# A minibinder against UPF0251 protein KJ732_01605

The target is UPF0251 protein KJ732_01605 from Margulisiibacteriota bacterium.

Target sequence: MTRAGGRMVRPRKSRYLSPYVRDHFFSPRGVPRTALQIADLKGDEVEAMRLCDREELEQVAAGRRMGISRPTVQRLLYSGRKKVVDALIEGKAIQITFPKYISFHQKRG

Starting binder sequence: EERRRRGNYTIELRVERVSDDTLRLEIIVWDEDRPIFVQRVETSDEDELVRAAIDFVVEAYLFIFELEEEQ

This is the structural model for those sequences.
Amino acid sequence: MTRAGGRMVRPRKSRYLSPYVRDHFFSPRGVPRTALQIADLKGDEVEAMRLCDREELEQVAAGRRMGISRPTVQRLLYSGRKKVVDALIEGKAIQITFPKYISFHQKRG
Amino acid sequence: EERRRRGNYTIELRVERVSDDTLRLEIIVWDEDRPIFVQRVETSDEDELVRAAIDFVVEAYLFIFELEEEQ
Repeated sequence: MTRAGGRMVRPRKSRYLSPYVRDHFFSPRGVPRTALQIADLKGDEVEAMRLCDREELEQVAAGRRMGISRPTVQRLLYSGRKKVVDALIEGKAIQITFPKYISFHQKRG
Repeated sequence: EERRRRGNYTIELRVERVSDDTLRLEIIVWDEDRPIFVQRVETSDEDELVRAAIDFVVEAYLFIFELEEEQ
């Protein structure tokens, strides 16, 4: 596995970062959260990105793992990546809603 | 099954140019107005920045997933 797990492995400029990490050194002023536009990220979009972008599977293999077609993987990747890029470039927030009642769905008739 | 608080978590990405050739990417996961997860990375390669952002979002999602499963 030697891939950099979920992070860039580039060393940061400051070698003594532990004191600054606790002080939220990431932003001098911060962008107000109440002004952020929001993109709703779905779990299947994340799973596609995990398999293809982080695990580097081909889309066909990712589709096989997810039980969906390759074109569906492609659509999920496009949508998920766009949300991440939009958040990165335009300062949008990504919202995740995680329903706790998933096991309740099997009552389908 | 009983009603539980559904997690409406916000993932915020922040980018700051810290020098001519270095960008800093920070990710913050908010539970309402409380920060519960923070990561940071610096890079001189914009393609690496996008890839790092995707990795951070995946990590944040998995963190939230584990948090909700522990409730």

Nothing here is measured; every structure and every outcome is a computed prediction.

## 1. R5A/L62E

With R5A/L62E, the binder is predicted to bind the target about as before. In its second helix, Leu62 rests against target Arg50, whereas Glu62 forms a salt bridge with target Arg54. In its first helix, Ala5 loses the faint contact of Arg5 with target Lys100. The new charge pair may only repay the lost packing, though neither mutation is tested alone. The starting design remains the reference.

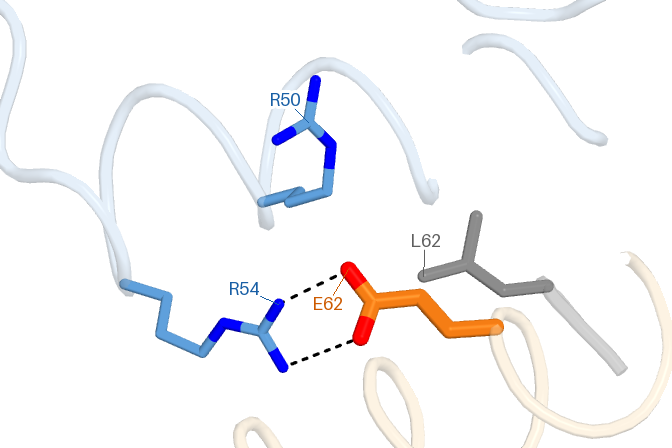
L62E beside target Arg50 and Arg54, with the old side chain in gray, the new one in orange and target residues in blue. In every panel, a dashed line is a polar contact in that particular model; the text follows the consensus of the predictions, so the two can differ.

## 2. F65R

The sequence containing F65R is predicted to bind more tightly. Near the end of the binder's second helix, Phe65 lies against target Phe98; Arg65 instead forms a salt bridge with target Glu47, despite the like charge of target Arg50 nearby.

The binder also moves. Its Tyr61 gains a hydrogen bond to target Glu47 and leaves target Gly43, while hydrogen bonds from binder Asn8 to target Thr97, and between the backbones of binder Tyr9 and target Ile96, disappear. Engaging the acidic side chain plausibly outweighs these losses. F65R joins the reference.

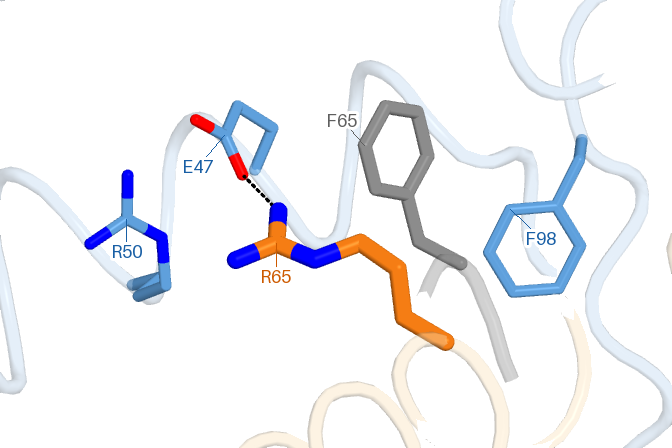
F65R with target Glu47, Arg50 and Phe98.

## 3. L13Q

For the L13Q variant, the predicted verdict is detrimental. Leu13, on the binder's first strand, only grazes target Val84, Ala87, Leu88 and Ile94. Gln13 packs against target Leu88 and Ile94 and hydrogen-bonds to the backbone of target Val84. Although the contacts look richer, taking an amide out of water into this nonpolar patch probably costs more than they return. The reference keeps Leu13.

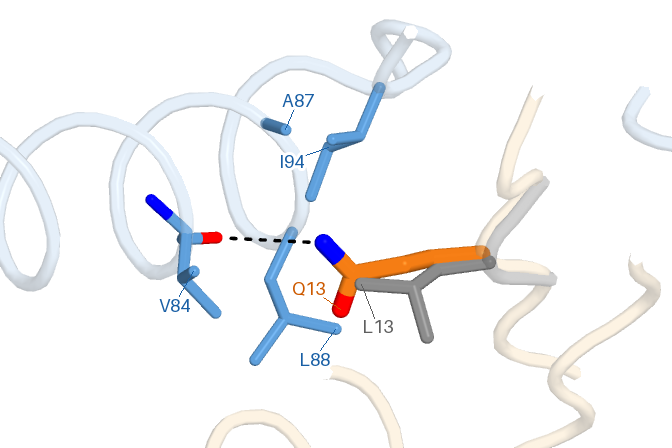
L13Q among target Val84, Ala87, Leu88 and Ile94, with the old binder laid onto the new pose.

## 4. Y9F

Relative to the reference, Y9F makes the modelled interaction neither stronger nor weaker. On the binder's first strand, Tyr9 brushes target Gln95, and Phe9 is in similarly light contact with target Ile94, Gln95 and Ile96. The hydroxyl appears to contribute little. The mutation is not kept.

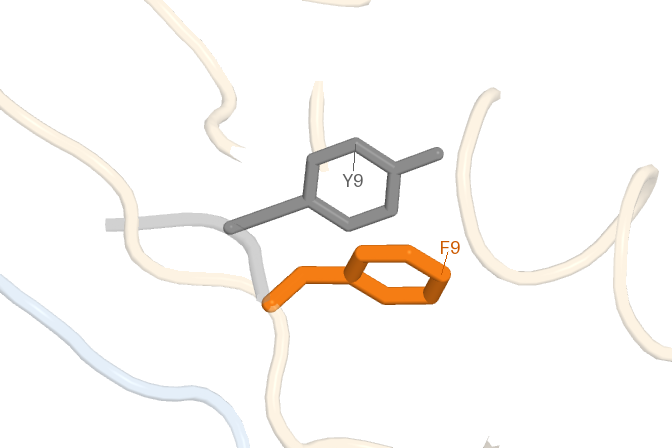
Y9F, with no target residue close enough to draw.

## 5. E2D

Here E2D keeps predicted binding steady. Neither Glu2 nor Asp2, in the binder's first helix, holds a lasting contact with the target, so shortening the side chain while preserving its charge has little obvious way to matter. The reference is unchanged.

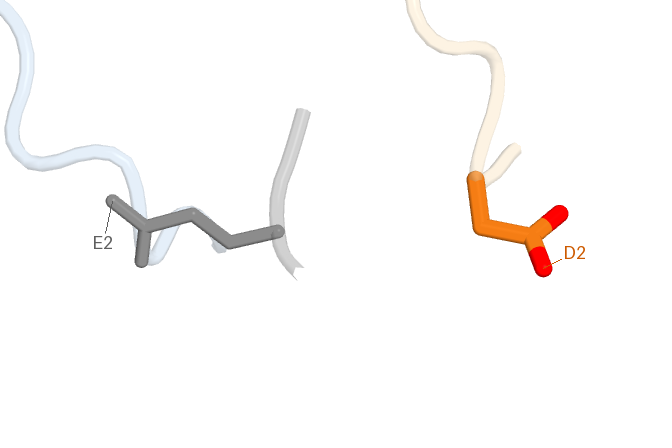
E2D, with the old binder overlaid on the new pose and no target residue within drawing range.

## 6. V38M

Carrying V38M, the binder is expected to bind as readily as before. Val38 on its third strand has no stable target contact, and the longer, more flexible methionine finds none either. Valine stays.

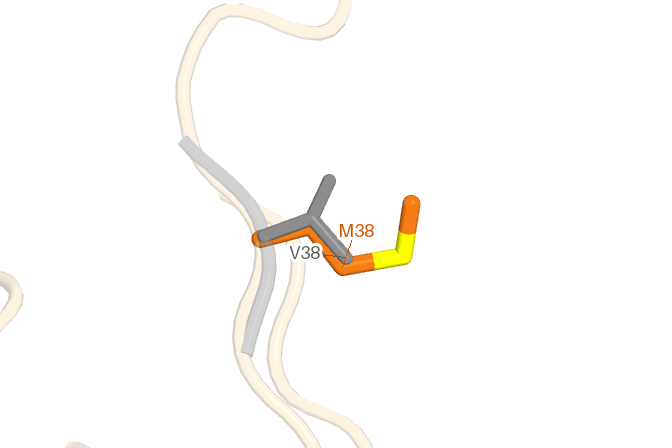
V38M, with the old binder placed on the new pose and no target residue near enough to show.

## 7. R3A

The sequence containing R3A binds with essentially unchanged tightness in the prediction. Arg3 in the binder's first helix makes no persistent contact with the target, nor does Ala3, which suggests that this positive charge is dispensable. The mutation is not carried forward.

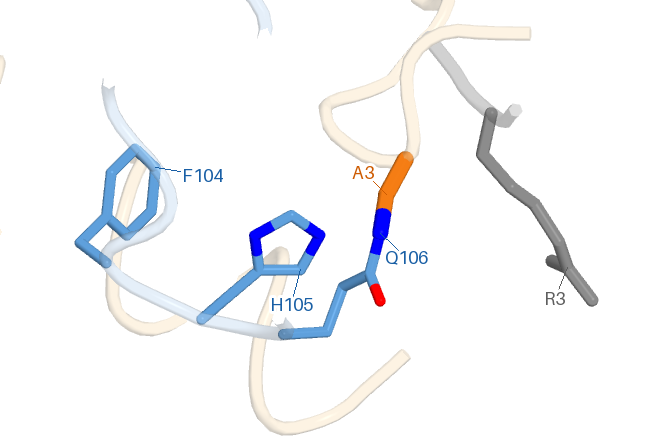
R3A with target Phe104, His105 and Gln106.

## 8. L13I

The computed verdict on L13I is unfavorable. Binder Leu13 lightly spans target Val84, Ala87, Leu88 and Ile94, while Ile13 settles against Ile94 alone. Isoleucine is comparably nonpolar but branches closer to the backbone. Taken with the glutamine result, this suggests that the site prefers leucine's shape as well as its hydrophobicity. Leu13 is retained.

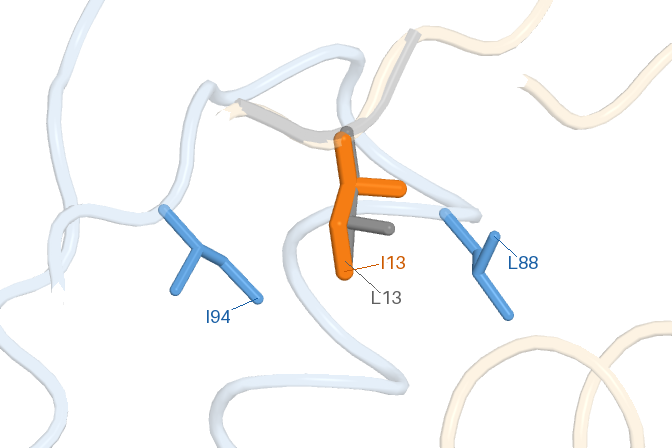
L13I with target Leu88 and Ile94, the old binder superimposed on the new pose.

## 9. R34A/I64M

Compared with the reference, R34A/I64M makes the predicted interaction weaker. Position 34 on the binder's third strand has no steady target contact as arginine or alanine. In the second helix, Ile64 lies against target Phe98, and Met64 reaches target Ile96 as well.

As the pose shifts, binder Leu13 gains packing with target Ala87, but binder Leu49 and Val57 lose theirs with target Leu88 and Val84, respectively. Those losses may explain the decline, which cannot be assigned to either mutation alone. Both are dropped.

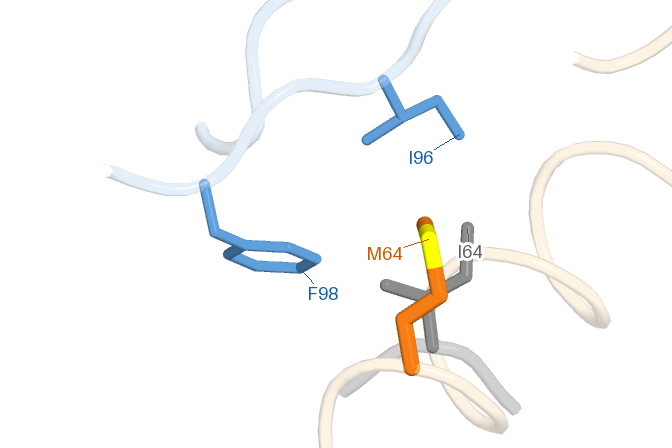
I64M with target Ile96 and Phe98, the old binder laid onto the new pose.

## 10. T10L

Here T10L raises predicted binding. Thr10, on the binder's first strand, only skims target Arg33, Ala93, Ile94 and Gln95. Leu10 packs against target Arg33, Ile38 and Ala93. A larger, nonpolar side chain likely covers the hydrophobic surface of the latter two better than the short, polar threonine can. The reference now carries T10L/F65R.

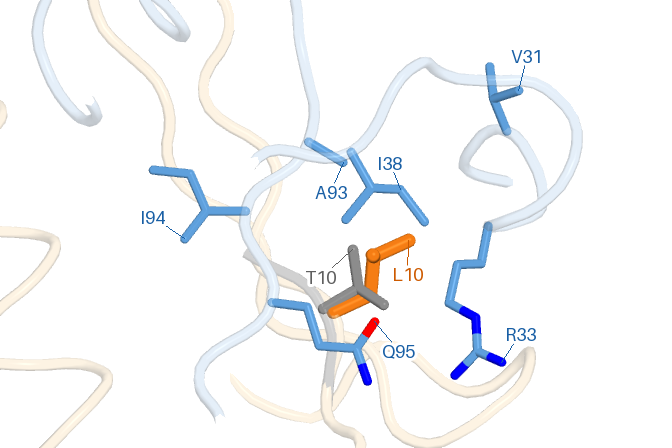
T10L with target Val31, Arg33, Ile38, Ala93, Ile94 and Gln95.

## 11. I54Y

With I54Y in place, the binder is modelled to bind much as before. Ile54 in its second helix sits against target Arg81 and Val84; Tyr54 keeps these partners and adds target Met49 and Val85. The site accommodates the ring, but the contacts do not explain why the broader footprint brings no gain. Isoleucine stays.

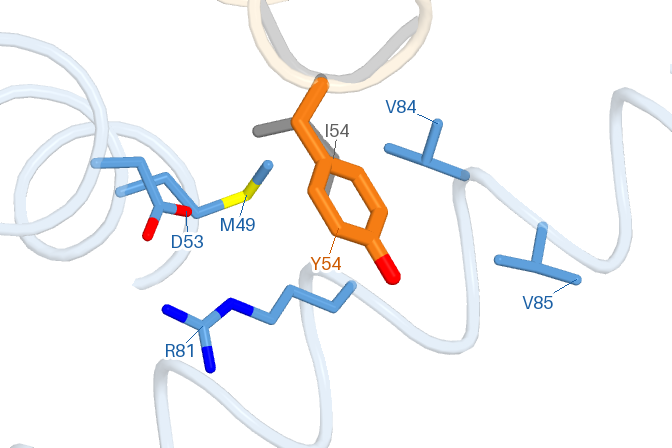
I54Y with target Met49, Asp53, Arg81, Val84 and Val85, the old binder overlaid on the new pose.

## 12. I28V/E42R

The sequence containing I28V/E42R is predicted to bind about as tightly as the reference. Binder positions 28 and 42, on the second and third strands, lack stable target contacts before and after. That may be why trimming one side chain and reversing the charge of the other has no net effect. Neither mutation is kept.

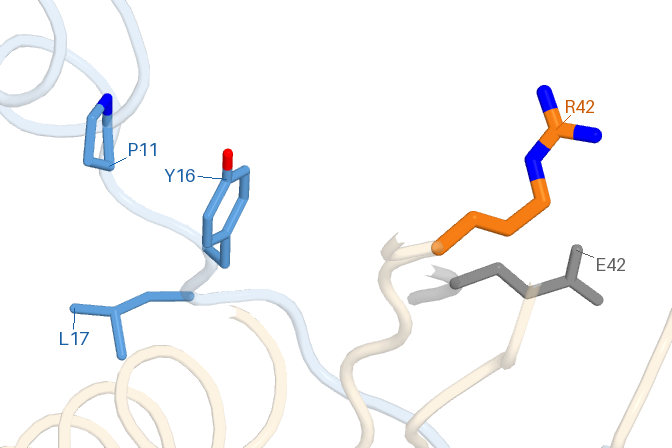
E42R with target Pro11, Tyr16 and Leu17.

## 13. R40G

The R40G variant is computed to be inconsequential. Arg40 on the binder's third strand makes glancing contact with target Arg12 and Ser14, and Gly40 just reaches target Arg10. Glycine often destabilizes a strand, but no penalty is evident here, and the arginine seems to have little interaction to lose. The reference stands.

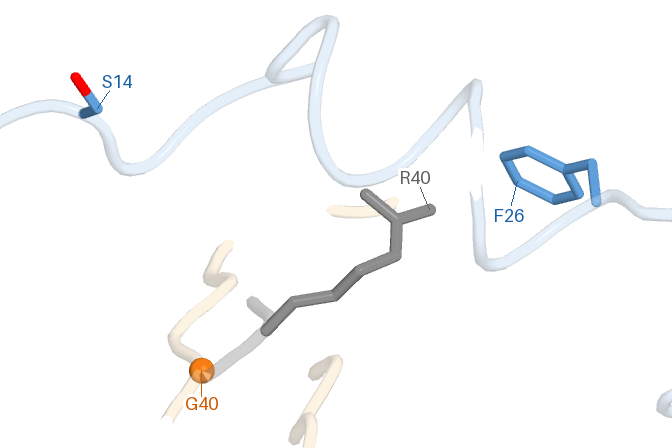
R40G with target Ser14 and Phe26.

## 14. Y9A

Relative to the reference, Y9A leaves the predicted interaction about equally strong. Binder Tyr9 and Ala9 both lightly touch target Ile94, Gln95 and Ile96. Elsewhere, binder Leu10 loses its packing with target Arg33, and binder Leu13 with target Leu88, at no apparent cost. Together with Y9F, this suggests that neither the hydroxyl nor the ring is needed. Y9A is not adopted.

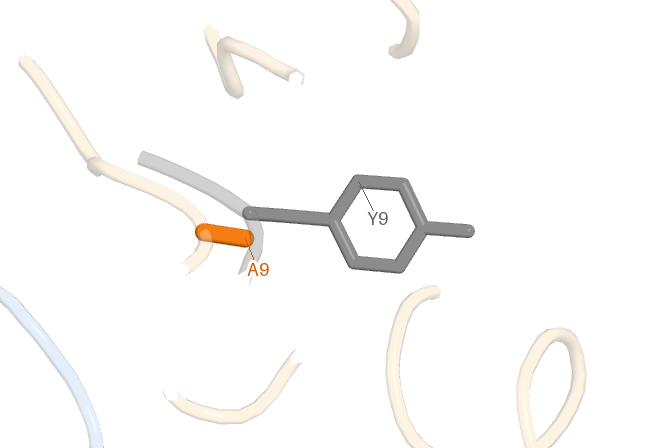
Y9A, with no target residue close enough to appear.

## 15. D55Y/R65N

Here D55Y/R65N holds computed binding level. Both sites lie in the binder's second helix. Tyr55 leans on target Arg54, which Asp55 only grazes. Asn65 gives up the salt bridge to target Glu47, escapes the like charge of target Arg50 and makes faint contact with target Phe98.

Binder Ile54 gains packing with target Asp53, while binder Leu10, Glu59 and Tyr61 lose theirs with target Arg33, Arg54 and Glu47, respectively. New packing and reduced repulsion may offset the missing salt bridge, but the paired mutations leave this unresolved. The reference keeps Asp55 and Arg65.

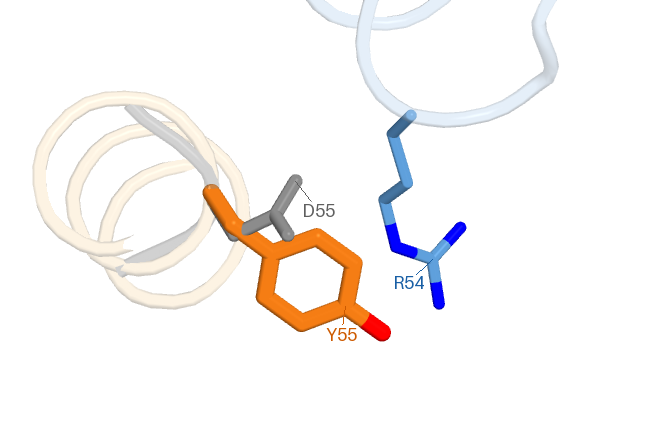
D55Y with target Arg54, the old binder superimposed on the new pose.

## 16. E2L/E59D

With E2L/E59D, the binder is predicted to bind the target more readily. Position 2 in its first helix has no lasting target contact as glutamate or leucine. In its second helix, Glu59 both packs against target Arg54 and forms a salt bridge with it; the shorter Asp59 keeps only the bridge.

Binder Ile54 now packs against target Asp53, and binder Asp55 gains a backbone hydrogen bond with target Arg54, while binder Leu13 loses its packing with target Leu88. The shorter acid may let the helix seat more closely, although an indirect effect of E2L cannot be excluded. Both mutations enter the reference.

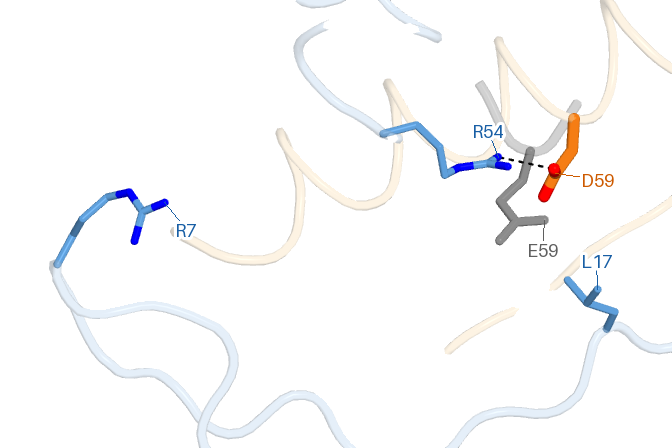
E59D with target Arg7, Leu17 and Arg54.

## The resulting binder and the target's preferences

The best design carries E2L/T10L/E59D/F65R. It is predicted to bind far better than the starting design, and its interface is modelled with confidence.

Final binder sequence: ELRRRRGNYLIELRVERVSDDTLRLEIIVWDEDRPIFVQRVETSDEDELVRAAIDFVVDAYLFIRELEEEQ

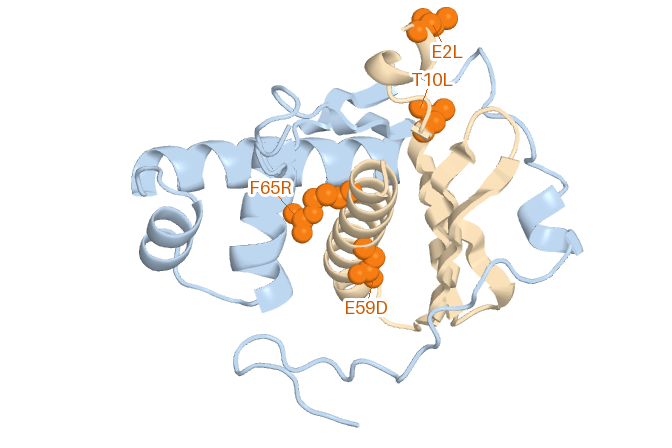
The whole final complex, with the target in pale blue, the binder in pale orange and side chains that differ from the start as orange spheres.

The predictions favor a hydrophobic interface built from the binder's first strand and second helix. On the strand, Ile11 pairs backbone to backbone with target Ile94, and leucine at position 10 covers target Ile38 and Ala93. Binder Val15, Leu49 and Ala53 meet target Leu88, binder Ile54 and Val57 meet target Val84, and binder Tyr61 lies against target Val46, Ile96 and Phe98. Most of these roles rest on the modelled structure and are untested by mutation.

Around this core, the predictions favor complementary charges: arginine at binder position 65 for target Glu47, and aspartates at 55 and 59 for target Arg54. The benefit of Asp59 is seen only alongside Leu2, and the Tyr55/Asn65 pair does about as well as Asp55/Arg65.

They disfavor replacing binder Leu13 with polar glutamine or beta-branched isoleucine, as well as the R34A/I64M combination. Extra bulk at binder position 54 brings no predicted gain, and neither do the mutations tried at the loosely engaged positions 3, 9, 28, 38, 40 and 42.